The target is a bacterial acyl-coenzyme A thioesterase, THEM4. Its site combines an exposed strand, a neighbouring helical face rich in nonpolar side chains, and a tryptophan- and tyrosine-bearing segment near the C-terminus.

Target sequence: MAGPEDVLNGGIIATIIDCHSICTAIADAYRRENREINTKPFIWYVTASLKIDYLRPTPIAELVTLRSRIKEVKGKKTIVLCSLYSGDEERVKAEVVAVRVPVDMWYKG

Starting binder: DNENYDHELELSKDMLDVIIRLIKGEGFEEAVKEFKEELKESSDKRHRIILYLFFVPLMKKIMEKNPKLFSKEEFEKILEEMKKIAFKN

Co-folded model of the target and the binder:
């Protein structure tokens, strides 16, 4: 249940940013290898670090948009910049370090 | 090539509500069903694929925190169903 003014919880924000940043790293790796997304051999990343700046409260009455881009790729390491917007205003800013791992880790838990 | 490559994910209030319930584990089965319906309703294939790629790490985090919520086989079945919806032309 959302709190007063229906603002998005910081832990929820961190989870959403984390997941979208991993999505971004995966998609970028497929693009760099000129392969269609989700083709074998599968490409997977895990989060090594997550640095988040909570700039303003995030109301959820309007569309929430995450925008991310690749800052750097070095070996198995990808740095993703991800920002979360609401009301066309940047609410949260993040830098995420994602690390490429063997594909069978995400299916075999 | 390090061009600024924007990956955009738009989350409606309805989708945010679903994602919040998934993360909290409240009504998890119904929330998964609702995520699937939202995915089906998107006519933009690129948007569906981004939602799918977002959903995979999310579900993995949920399983790690709640290892008895879904079996590994059920998890893989859910992901395969979402994949088929996301990648349809």
């Amino acid at each position: 249940m959302a709190g007063p003014e229906d603002v998005l919880n910081g832990g929820i924000i961190a989870t959403i940013i984390d997941c979208h940043s991993i999505c971004t790293a995966i998609a970028d790796a497929y693009r760099r290898e000129n392969r269609e997304i989700n083709t074998k051999p599968f490409i997977w990343y895990v989060t090594a670090s997550l640095k988040i700046d909570y700039l303003r409260p995030t109301p959820i009455a309007e569309l929430v948009t995450l925008r991310s881009r690749i800052k750097e790729v070095k070996g198995k390491k990808t740095i993703v910049l991800c920002s979360l917007y609401s009301g066309d205003e940047e609410r949260v800013k993040a830098e995420v370090v994602a690390v490429r791992v063997p594909v069978d880790m995400w299916y075999k838990g | 090539d390090n061009e600024n490559y924007d990956h955009e994910l738009e989350l409606s209030k309805d989708m945010l509500d679903v994602i919040i319930r998934l993360i909290k584990g409240e009504g998890f089965e119904e929330a998964v069903k609702e995520f699937k319906e939202e995915l089906k309703e998107s006519s933009d294939k690129r948007h569906r694929i981004i939602l799918y790629l977002f959903f995979v790490p999310l579900m993995k985090k949920i399983m790690e925190k709640n290892p008895k919520l879904f079996s590994k086989e059920e998890f893989e079945k859910i992901l395969e169903e979402m994949k088929k919806i996301a990648f349809k032309n």

All structures and outcomes here are computed, not measured. Each variant is compared with the parent, the best design so far, and mutations are always in the binder. At the start, the binder's strand pairs with the target's, while its first and third helices cover the helical face.

We begin with L58→R, in the third helix, where leucine rests against target C19. The model expects binding to fall sharply. Arginine only grazes target T15, while binder L53 loses target C23 and I37, and binder F54 loses target H20. A long, charged side chain probably fits this nonpolar patch poorly and unsettles the helix. The parent stays.

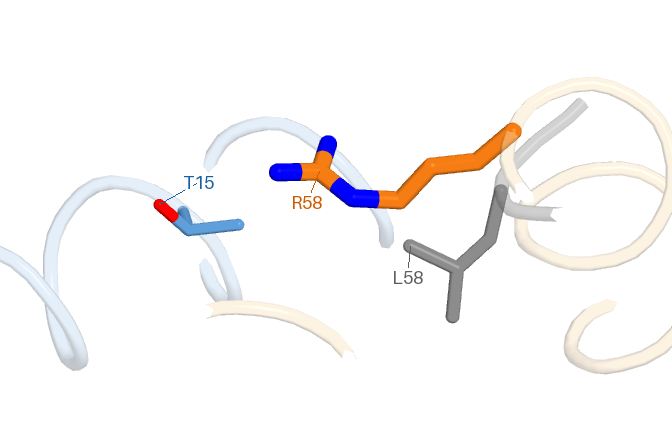
L58→R near target T15, with the old binder overlaid on the new pose; in close-ups, old side chains are gray, new ones orange and target residues blue. These views use one predicted model apiece and draw its polar contacts as dashes; the discussion ignores those that don't recur across predictions.

In K60→A + E76→D, the third-helix lysine lies against target W106 and hydrogen-bonds to its backbone, while the fourth-helix glutamate brushes target Y107. Predicted affinity stays about where it was. Alanine keeps the packing without the bond, aspartate remains marginal, and binder F75 picks up target Y107. The bond appears dispensable here, but neither mutation is kept.

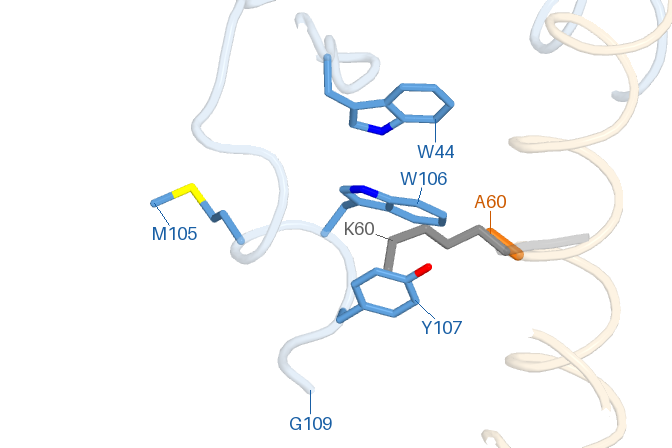
K60→A beside target W44, W106 and Y107.

K13→Q alters a first-helix residue that hardly reaches target I60. The mutation does little to predicted binding. Glutamine hydrogen-bonds to that residue's backbone, while binder L9 stops packing on target L66. A bond at an exposed edge may gain little, since water offers the same. The parent is unchanged.

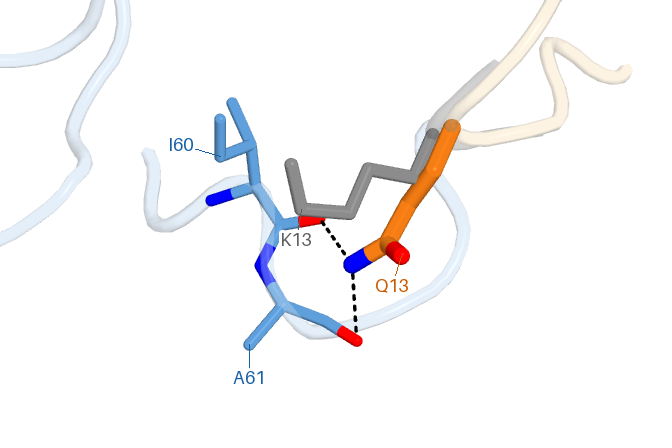
K13→Q beside target I60 and A61.

F54→W + L79→P changes a third-helix ring lying on target I16, C19 and H20, and a fourth-helix leucine with no lasting target contact. This variant's modelled affinity is far lower than the parent's. Tryptophan adds target C23 and L66 and a hydrogen bond to target H20, but binder P57 loses target C19 and I22. Proline 79 makes no steady contact either. The bigger ring may displace its neighbours, or proline, lacking a backbone NH, may disrupt its helix. We cannot separate the two, and both are dropped.

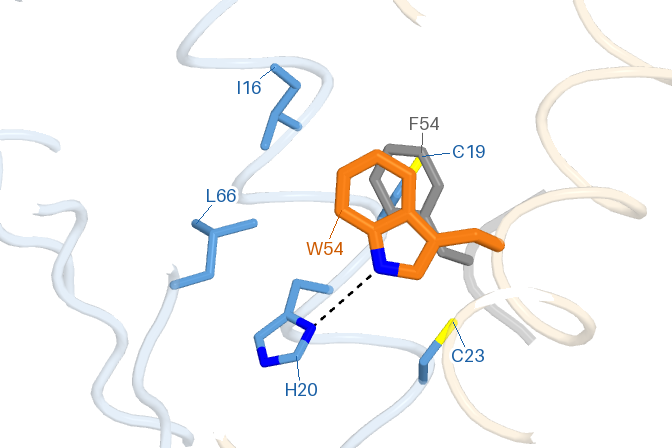
F54→W among target I16, C19, H20, C23 and L66.

L79→R changes that same fourth-helix leucine on its own. In the prediction, it helps. Arginine lies along target Y107 and K108 and hydrogen-bonds to the backbone of target G109. Binder V56 also gains target Y107, and binder I20 gains target I12. Arginine's length and polar tip plausibly let it reach a terminus that leucine could not. This variant becomes the parent.

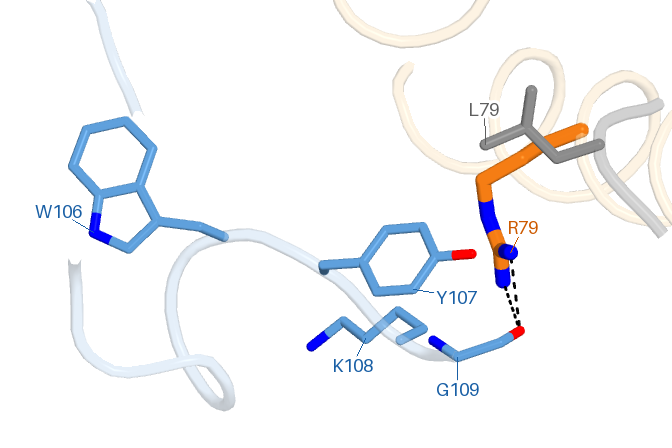
L79→R beside target Y107, K108 and G109.

Next is H7→L + P57→V. The strand histidine packs on target T24, and its backbone bonds to target H20 and S68; the third-helix proline touches target C19, I22 and W44. The pair likely binds better than the parent, by the model's estimate. Leucine keeps those contacts and adds packing on target H20, while valine adds target C23. Binder Y5 settles onto target T24 and A27, and binder E3 forms a salt bridge with target R31. Closer nonpolar packing or a more regular helix could be responsible, but neither mutation is tested alone. Both join R79 in the new parent.

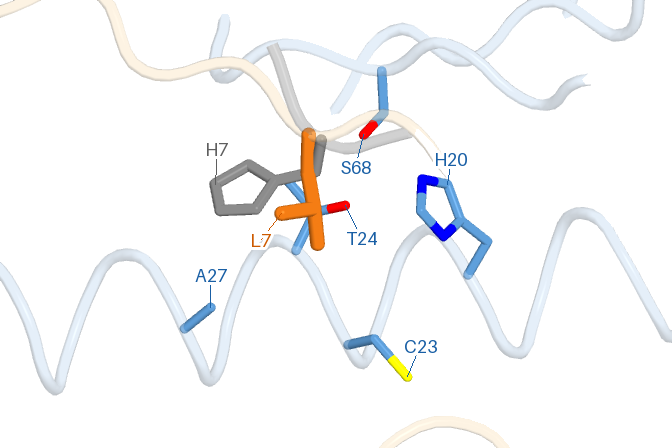
H7→L near target H20, T24 and S68.

In Y5→F + K72→M, the strand tyrosine spans target T24, A27, D28, R31 and I70, and the fourth-helix lysine hydrogen-bonds to the backbone of target Y107. The model expects binding to hold. Phenylalanine covers the same residues, suggesting that the hydroxyl adds little, and methionine trades the bond for packing on target W106 and Y107. Binder E3 loses its salt bridge. Neither mutation is carried forward.

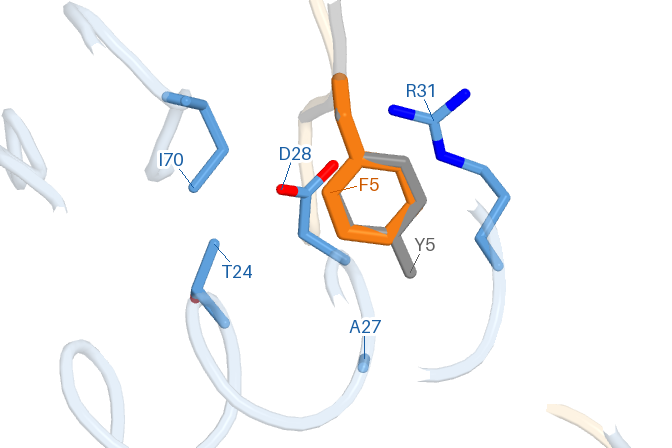
Y5→F against target T24, A27, D28, R31 and I70.

E8→K + E64→Q replaces a strand glutamate lying across target T65 and R67, and a third-helix glutamate just within reach of target G109. Computed affinity remains about level. Lysine keeps the packing despite nearing the like charge of target R67, and glutamine has no persistent contact. Solvent exposure may soften the repulsion. The parent stands.

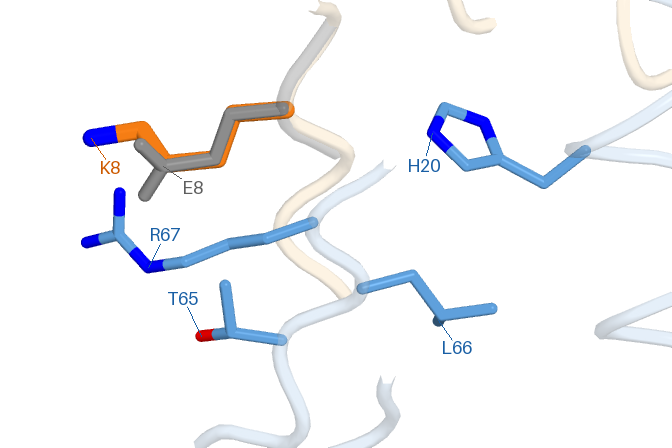
E8→K beside target T65 and R67.

E8→L + K72→Y revisits the glutamate on target T65 and R67 and the lysine bonded to target Y107. The pair scarcely moves predicted binding. Leucine covers the same two residues, and tyrosine packs on target Y107 in place of the bond. Position 8 seems to accept acidic, basic or nonpolar side chains. Neither mutation is retained.

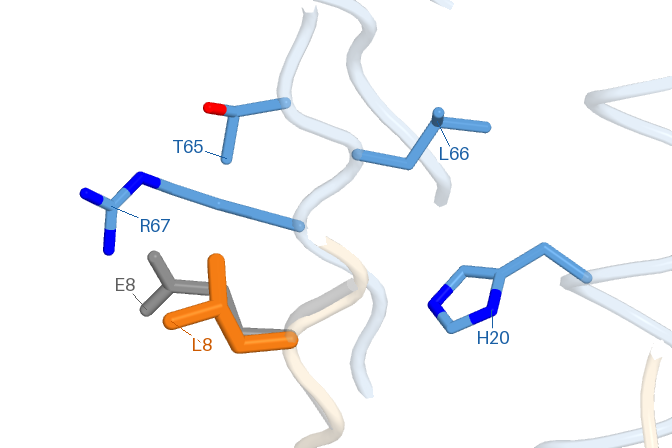
E8→L beside target T65 and R67.

In E10→R + K13→Q, the strand glutamate packs on target L63, and the lysine, in the present parent, on target A61. Predicted affinity seems much the same. Arginine only skims target V64 and T65, while glutamine keeps target A61 and bonds to its backbone. These edge contacts may be minor, or a loss and a gain may cancel. We keep the parent.

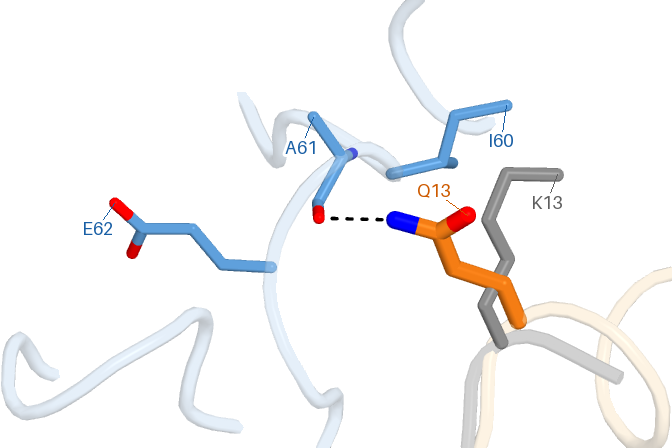
K13→Q near target I60, A61 and E62.

E64→R reverses the charge of the third-helix residue that brushes target G109. In the model, the change seems to do next to nothing. Arginine reaches target W106, but binder Y52 loses target N38 and binder L53 loses target I26, perhaps offsetting it. The mutation is set aside.

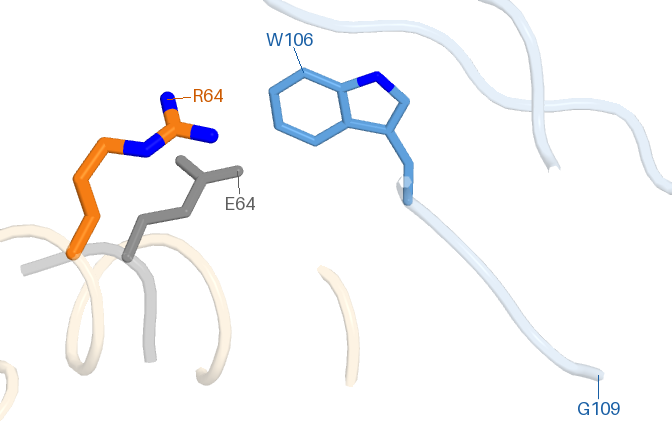
E64→R near target W106 and G109.

E3→D + K13→I shortens the loop glutamate that pairs with target R31 and replaces the lysine on target A61. Binding is predicted to be weaker than the parent's. Aspartate has no stable contact, and isoleucine pairs with the backbone of target V64, the partner of binder L11 in the parent. Binder L7 moves onto target A27, D28 and R31, while binder Y5 loses target T24, A27 and D28. The strand appears to have slipped along its partner. The broken salt bridge alone is a weak explanation, since earlier variants lose it without predicted cost. Both mutations are dropped, and either could be the cause.

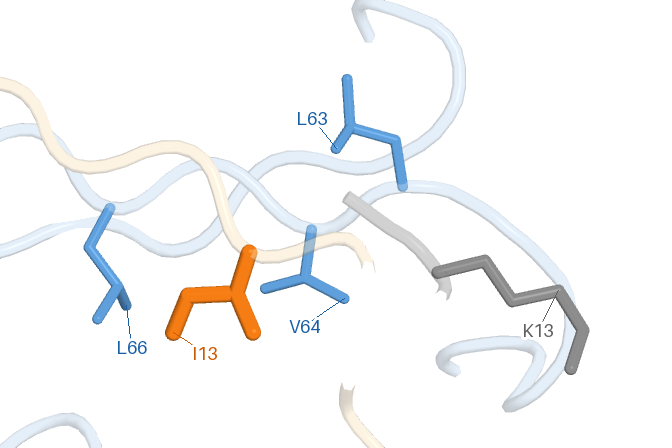
K13→I near target L63, V64 and L66, with the old binder overlaid on the new pose.

I23→V + V57→I shrinks a first-helix residue on target I12 and T15 and enlarges the valine on target C19, I22, C23 and W44. The model expects roughly unchanged binding. Valine 23 keeps only target I12, and isoleucine 57 keeps all its predecessor's partners. Both remain branched and nonpolar, which probably preserves the fit. The parent stays.

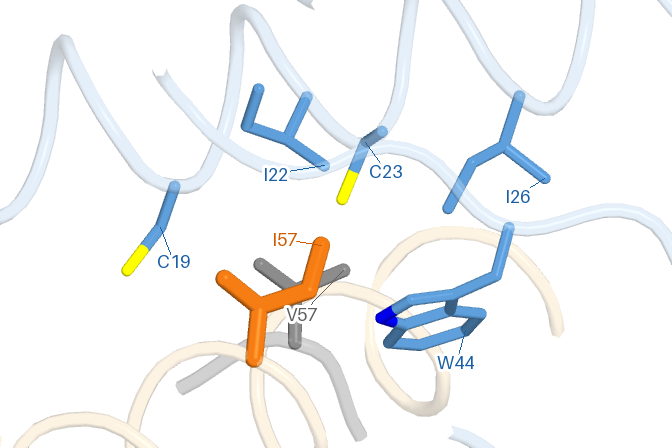
V57→I among target C19, I22, C23 and W44.

With D1→S, at the binder's N-terminal tip, where aspartate grazes target V73, predicted affinity stays about the same. Serine makes only glancing contact with target K71 and E72, as might be expected of a loose chain end. It is not kept.

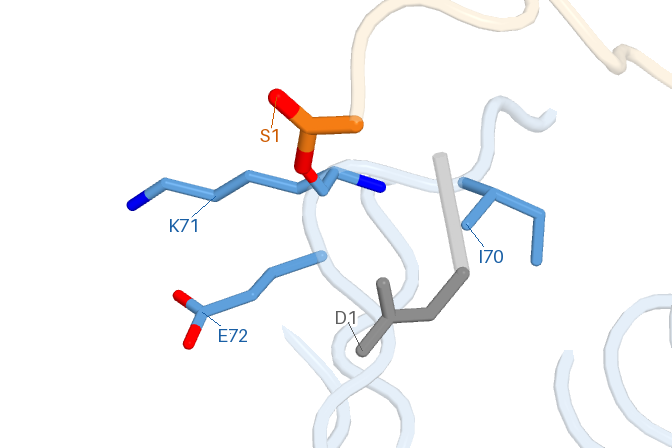
D1→S near target K71 and E72, with the old binder overlaid on the new pose.

L53→A + F87→E replaces a third-helix leucine on target C23 and I26 and a fourth-helix ring on target N38. The pair leaves modelled binding largely unmoved. Alanine hardly reaches target C23 and N38, and glutamate has no steady partner. The strand also shifts: binder Y5 leaves target T24 and A27, and binder D6 pairs with target S68. The contacts do not explain why these losses cost so little. The parent is retained.

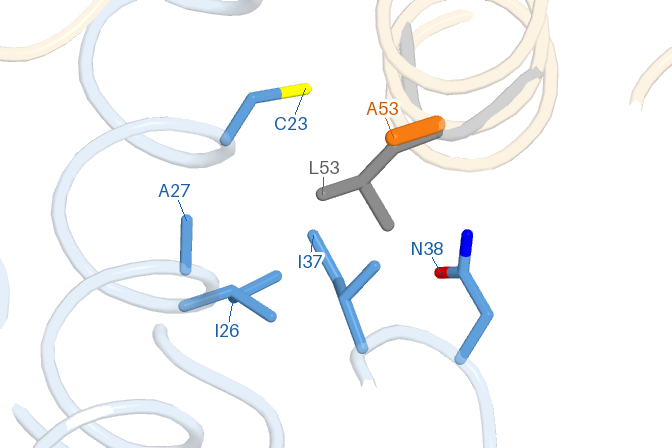
L53→A near target C23, I26 and N38.

K72→R exchanges the lysine bonded to the backbone of target Y107 for another positive residue. Predicted affinity is essentially the parent's. Arginine gives up the bond and just brushes target W106. As with methionine and tyrosine here, the bond seems optional, and the mutation is not adopted.

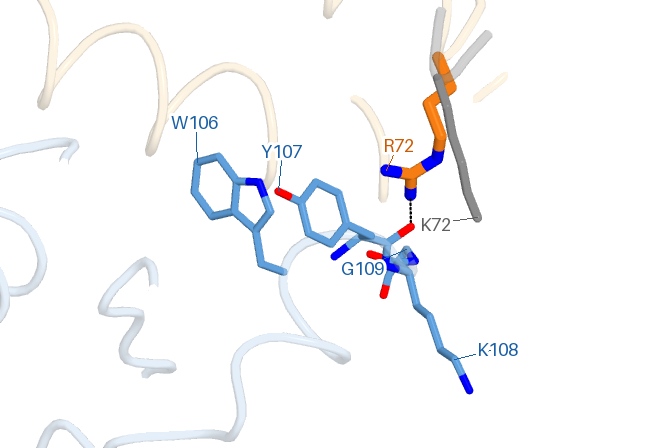
K72→R near target W106 and Y107.

The best design carries H7→L + P57→V + L79→R. It is predicted to bind far better than the start, with a confidently modelled interface.

Final binder: DNENYDLELELSKDMLDVIIRLIKGEGFEEAVKEFKEELKESSDKRHRIILYLFFVVLMKKIMEKNPKLFSKEEFEKIREEMKKIAFKN

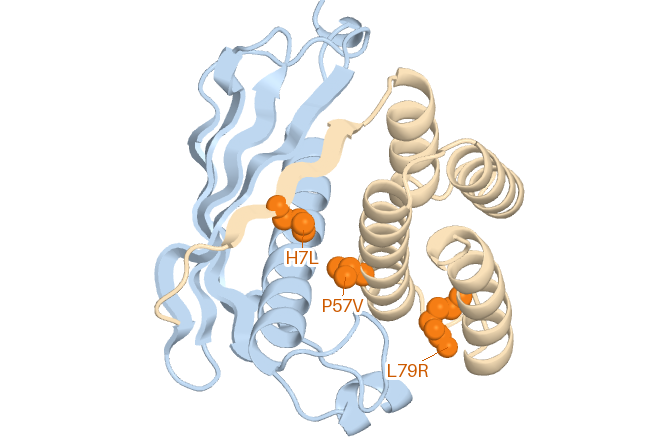
The final complex, with the target pale blue, the binder pale orange and side chains that differ from the start as orange spheres.

For this target, the predictions favor a strand whose backbone at binder positions 5, 7, 9 and 11 pairs with target I70, S68, L66 and V64. An aromatic ring suits position 5. They also favor nonpolar cover around target I16, C19, I22 and C23, supplied by binder F54, L58 and a branched residue at 57, with first-helix residues 16, 19, 20 and 23 alongside. Binder L7 and V57 are supported only as a pair, and binder K61 keeps its salt bridge to target D18, though its value is untested. Arginine at binder position 79 is the one isolated predicted gain, although its contacts with the target's C-terminus are not steady in the final model.

Binder positions 1, 8, 10, 60, 64 and 72 tolerate the substitutions tried without predicted gain. The predictions argue against arginine at 58, against F54→W + L79→P, and against E3→D + K13→I, the last two being cases where new contacts come at the expense of existing packing.